The target was the Veg protein from Eubacteriales: MRKIVHGYQSAKLAISELKGLPMTFRINRGRNRFQYFSGVVEDIYPNIFTIRTDDEIQPVLSFSYNDLLTKNVQVQRPK

The starting nanobody, numbered sequentially along its chain: EVQLVESGGGLVQTGGSLRLSCTASGSGANLDFMGWYRQVPGTQYELVAGIGKVGSTIYEDSVKGRFTISRDNAKNTLYLQMNSLKPEDTGMYYCAGNTVEDLPLSWGQGTQVTVSS

Predicted starting complex, target first:
Amino acid sequence: MRKIVHGYQSAKLAISELKGLPMTFRINRGRNRFQYFSGVVEDIYPNIFTIRTDDEIQPVLSFSYNDLLTKNVQVQRPK
Amino acid sequence: EVQLVESGGGLVQTGGSLRLSCTASGSGANLDFMGWYRQVPGTQYELVAGIGKVGSTIYEDSVKGRFTISRDNAKNTLYLQMNSLKPEDTGMYYCAGNTVEDLPLSWGQGTQVTVSS
Repeated sequence: MRKIVHGYQSAKLAISELKGLPMTFRINRGRNRFQYFSGVVEDIYPNIFTIRTDDEIQPVLSFSYNDLLTKNVQVQRPK
Repeated sequence: EVQLVESGGGLVQTGGSLRLSCTASGSGANLDFMGWYRQVPGTQYELVAGIGKVGSTIYEDSVKGRFTISRDNAKNTLYLQMNSLKPEDTGMYYCAGNTVEDLPLSWGQGTQVTVSS
């Protein structure tokens, strides 16, 4: 049986240390559609975090920590 | 394929101290998050303390002021200094960690901590 833990705490701490650092993000738009964008983790809240992007239409995106755990948003370090 | 190996557990009297160590090795040993989890009998696993690569920390409320987590990134080694130990601290302590790119935790085998009255 897999260990049952609170998944948010490790994800929250790990993502919080990326504040201010440029990253690439992949989001799952559903039906195997993925969108990549560049952004910077900006704000850390108890249940969500935000990413500032280069997109003038959606300059700030919000995600839950569960979105990281389920890979609805995934971080990739730039090369 | 990271391997995590804990040490430092044992039997200690109430009020005593122990220092746990965990060394990460293998491919992927450069972990972003590292933490200590414990299982007490009949309960789920809980995060006792966690630490990020640049030093951000989190502690369970019941251990604040008594336990100190630290890491040595050059040695890929995680530490937990446990002071003022209580019987309720008894349990199997596991080292675990991940990266921001691969969030499922990798787990060690655990080290037993037993605190006698």

All structures and binding outcomes here were predicted from models, not measured.

The first candidate made K53->R + I58->F in the nanobody's CDR2. K53 had a backbone hydrogen bond to target E17, and I58 lay against target Q9 and L13. The pair was predicted to diminish binding. R53 kept the bond but sat near the like-charged target R77, F58 lost L13, and the binder's Y37 and Y45 lost contacts with target K3, I4 and V5. Either repulsion or lost packing could have been responsible.

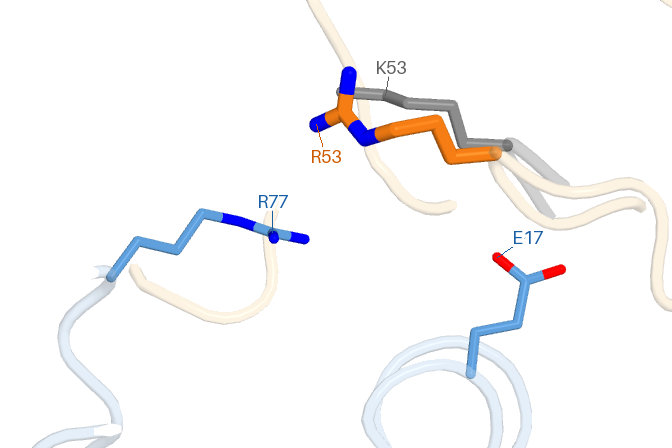
K53->R beside target E17 and R77, with the old side chain gray, the new one orange and target residues blue. Dashes in these pictures mark polar contacts in a single prediction; the description keeps to bonds found in a majority of the models.

G52->L + T57->N changed CDR2 residues that grazed target L13 and, for G52, E17. The pair was predicted to be strongly deleterious. No reliable complex emerged, possibly because leucine needed more room than the glycine site offered.

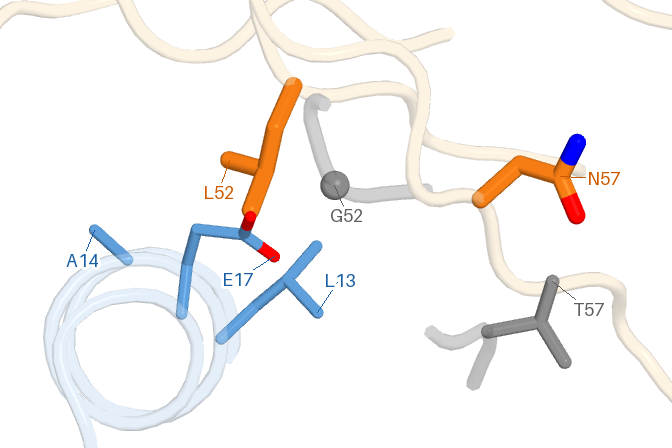
G52->L + T57->N near target L13, A14 and E17.

In I51->L + S56->G, the isoleucine had only brushed target L13, whereas the serine lay against L13 and E17 and hydrogen-bonded to the latter. This candidate was predicted to diminish binding. L51 remained peripheral and G56 kept only the backbone bond to E17, suggesting that the serine side chain mattered.

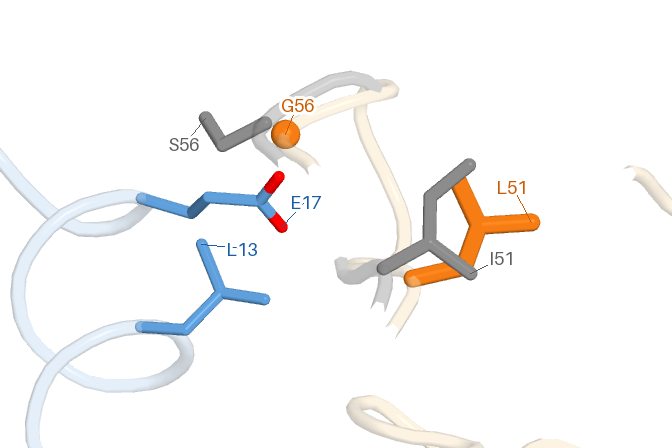
I51->L + S56->G with target L13 and E17.

G50->D + L105->Y altered a CDR2 glycine at the edge of target L13 and a CDR3 leucine skimming target V5 and S10. Binding was predicted to diminish sharply. Without a dependable pose, contacts could not explain why, although a charge beside L13 may have been costly.

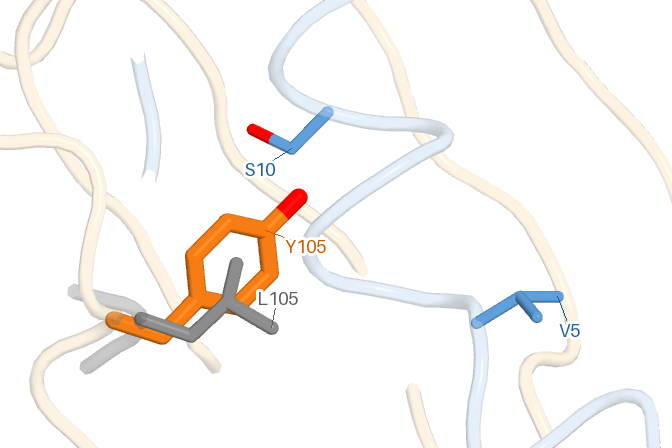
L105->Y with target V5 and S10.

G52->E + V100->L revisited the glycine near target L13 and E17 and enlarged a CDR3 valine nestled against target A14, L18 and V75. This was predicted to be highly deleterious, and the binder could not be placed reliably. Both replacements of G52 were consistent with a need for glycine, though neither was tested alone.

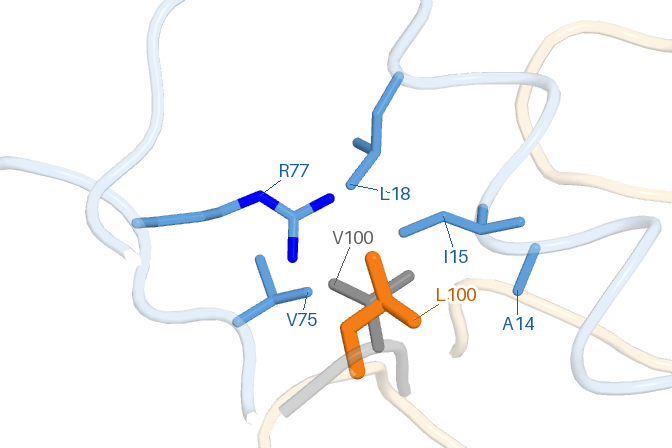
V100->L overlaid on the starting pose, with target A14, L18 and V75.

V100->G + E101->L + L103->A reworked CDR3. Alongside the valine's hydrophobic contacts, E101 had met target Q76 and R77, bonding to the R77 backbone, and L103 had rested on target A11, L68 and L69. The trio was predicted to diminish binding greatly. No convincing pose remained, plausibly because glycine and alanine offered too little nonpolar surface.

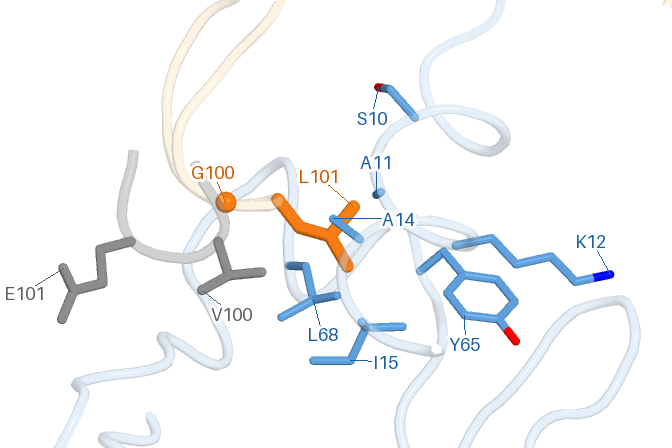
V100->G + E101->L overlaid on the starting pose, near target A11, A14, I15 and L68.

I51->V + E101->G shortened the isoleucine bordering target L13 and removed the side chain that met target Q76 and R77. It was predicted to be strongly deleterious. The binding mode was unresolved; glycine may have both sacrificed contacts and loosened CDR3.

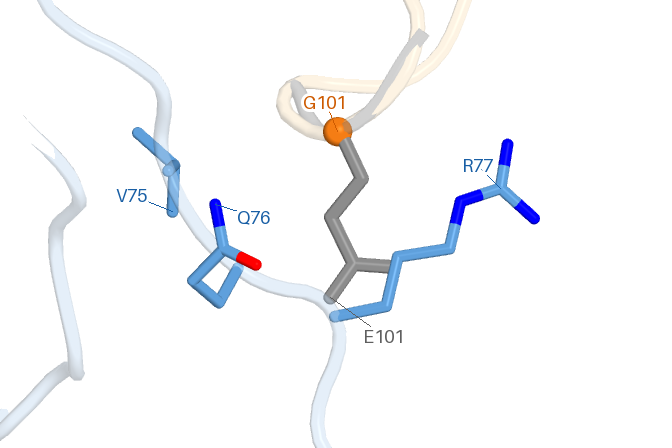
E101->G beside target V75, Q76 and R77.

K53->R + N98->L + P104->T changed the lysine bonded to target E17 and two CDR3 residues: N98, which grazed target S10, and P104, which had no stable partner. The combination was predicted to boost binding and replaced the starting design as the current lead. R53 kept its E17 bond and again approached target R77, while L98 lightly touched target S10 and A14, and T104 target K71. The binder's E101 traded its bond to the R77 backbone for a salt bridge, its D102 gained a salt bridge and backbone hydrogen bond with K71, and its L103 lost target L69. A resettled CDR3 seemed the likely benefit, but no single substitution could be credited.

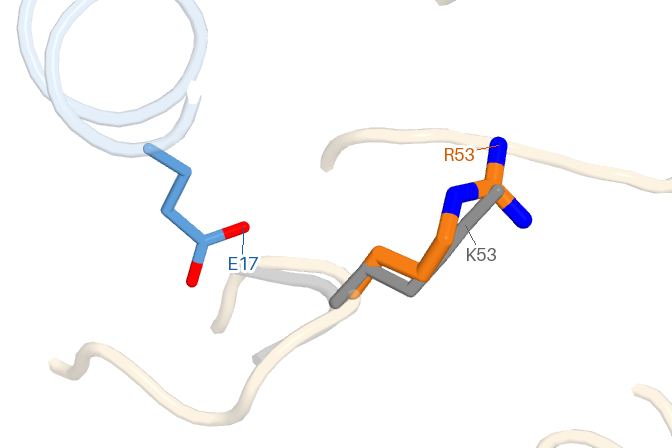
K53->R with target E17.

On that background, S56->E + L103->V replaced the serine bonded to target E17 and the leucine against target A11 and L68. The pair was predicted to be deleterious. E56 gained a hydrogen bond to target S16 but brought its negative charge near E17, a probable penalty. V103 kept the leucine's partners, while the framework lost packing at target K3 and V5 and gained contacts with H6 and S10.

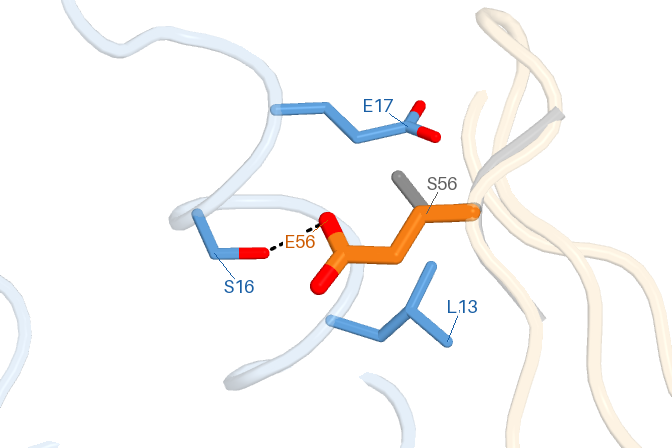
S56->E among target L13, S16 and E17.

D32->E + L103->A lengthened a CDR1 acid paired with target R77 and trimmed the leucine on target A11 and L68. Together they were predicted to diminish binding markedly. E32 kept the salt bridge and reached target A14 and E17, but A103 lost A11, and the binder's G55 lost its E17 bond. Underfilling at 103 or a disturbed CDR2 may have outweighed the gains.

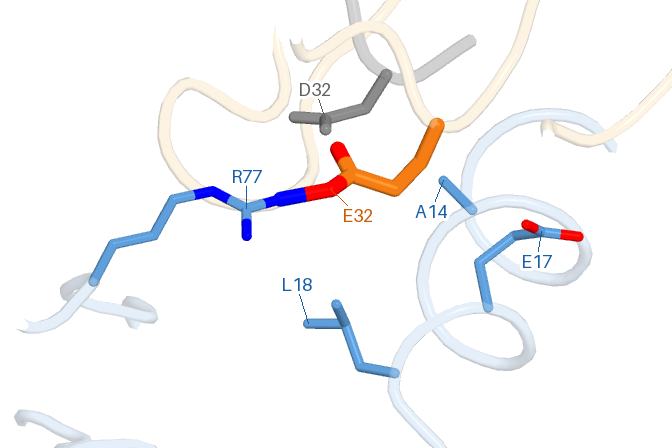
D32->E with target A14, E17, L18 and R77.

I58->L + L103->I swapped isomers at positions touching target Q9 and L13, and target A11 and L68, respectively. The exchange was predicted to be roughly neutral, and the current lead stood. L58 lost Q9 while I103 added target L69, so small gains and losses may have cancelled.

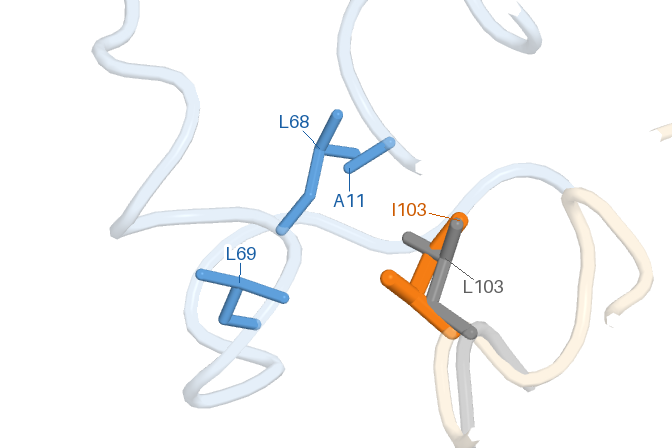
L103->I against target A11, L68 and L69.

S56->R + L105->F replaced the serine on target L13 and E17 and a leucine just reaching target V5. This candidate was predicted to be severely deleterious and gave no trustworthy pose. Although opposite in charge to E17, arginine may have been too large for the site.

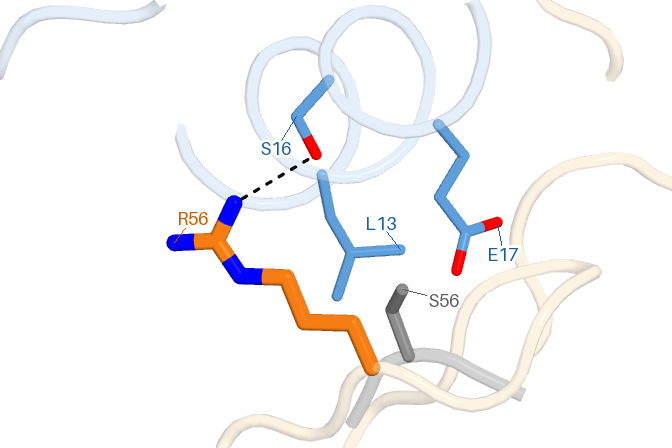
S56->R near target L13, S16 and E17.

R53->T + S56->G changed two CDR2 residues hydrogen-bonded to target E17. Binding was predicted to diminish steeply, with no settled complex to inspect. Every candidate replacing S56 had now fared worse, hinting that its small size and hydroxyl both counted, though other substitutions always came with it.

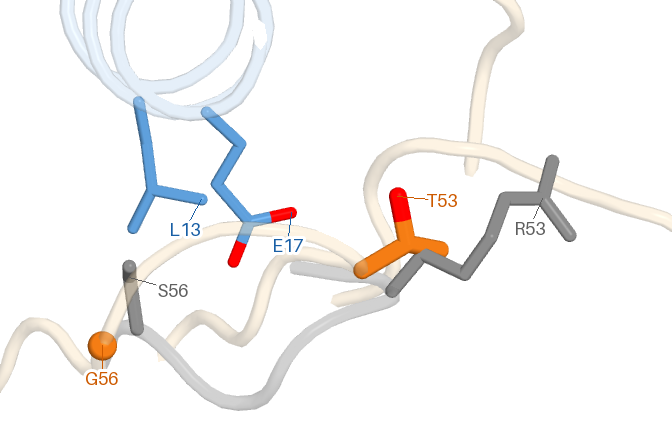
R53->T + S56->G overlaid on the current lead's pose, with target L13 and E17.

N30->S + E101->Y involved a CDR1 asparagine without lasting contacts and the glutamate that held a salt bridge to target R77 and a backbone bond to target Q74. The pair was predicted to be beneficial and became the current lead. Y101 kept the Q74 bond and spread across target M23, V75, Q76, R77 and P78, while S30 stayed uninvolved. Broad aromatic packing probably more than repaid the loss of the R77 salt bridges from binder E101 and D32.

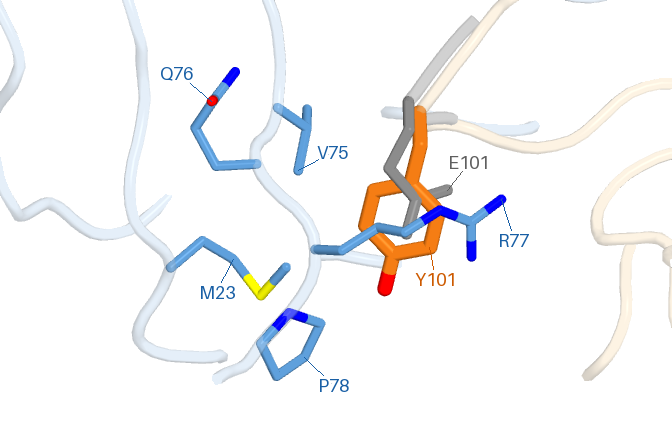
E101->Y with target M23, V75, Q76, R77 and P78.

I58->F + L103->F placed rings where isoleucine had met target Q9 and L13, and leucine target A11 and L68. This was predicted to boost binding, and both substitutions were carried forward. F103 contacted target A11, A14, I15, L68 and L69, while F58 again kept only Q9. In the framework, Y45 gained a backbone bond to target H6, and E46 settled against that histidine. Fuller hydrophobic packing at 103 was the likelier cause, although it was not isolated.

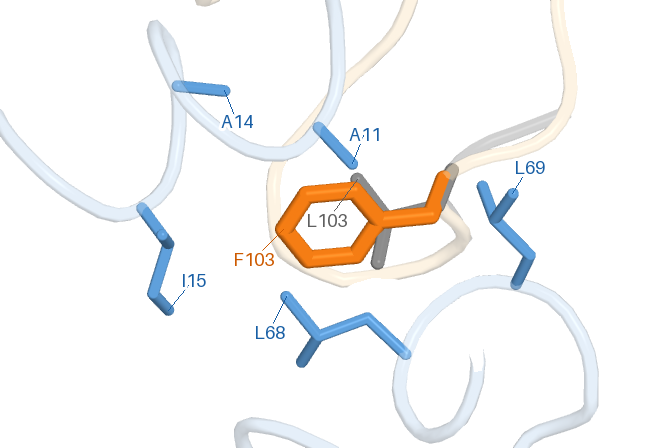
L103->F among target A11, A14, I15, L68 and L69.

G50->H + T57->D changed two CDR2 residues in glancing contact with target L13. The pair was predicted to be strongly deleterious. H50 pressed against target S10 and L13, and D57 had no consistent partner. The binder's F33 moved from S10 toward target A14 and E17, and its Y45 lost the backbone bond to target I4, suggesting that added bulk had displaced neighboring contacts.

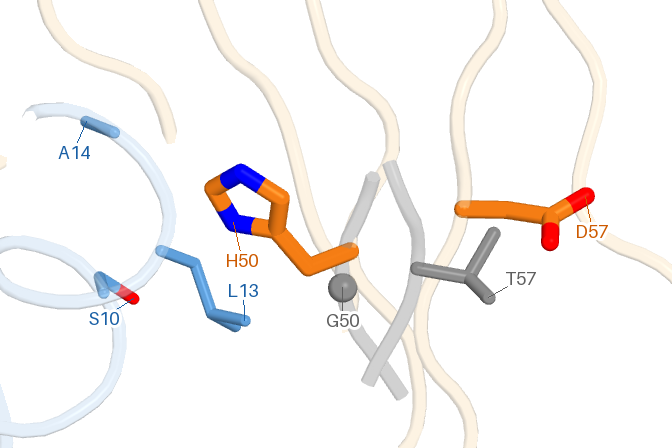
G50->H + T57->D near target S10, L13 and A14.

The best design carried N30->S + K53->R + I58->F + N98->L + E101->Y + L103->F + P104->T, a set predicted to boost binding greatly over the start, with a confidently modelled interface: EVQLVESGGGLVQTGGSLRLSCTASGSGASLDFMGWYRQVPGTQYELVAGIGRVGSTFYEDSVKGRFTISRDNAKNTLYLQMNSLKPEDTGMYYCAGLTVYDFTLSWGQGTQVTVSS

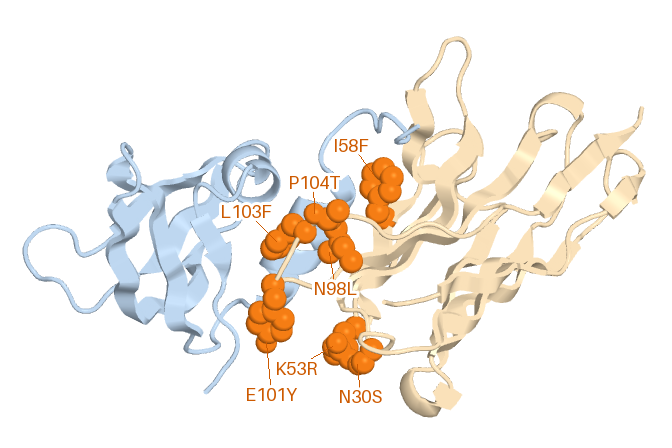
The final complex, with the target pale blue, the binder pale orange and substituted side chains as orange spheres.

The predictions favored a CDR3 that covered the target's hydrophobic surface: valine at 100 against target A14 and L18, tyrosine at 101 along target V75 to P78, and phenylalanine at 103 between the helices bearing target A11 and L68. An acid at binder position 102 complemented target K71. In CDR2, they favored backbone bonds from residues 53 to 56 to target E17, with serine retained at 56. The binder's F33 covered target S10 and L13, while framework residues, notably the aromatic Y37, Y45, Y94 and W107, held target K3 to H6. The changes to avoid, all inferred from combined substitutions, were bulk or charge at binder G50 and G52, replacement of S56, glycine at 100 or 101, and a side chain smaller than leucine at 103.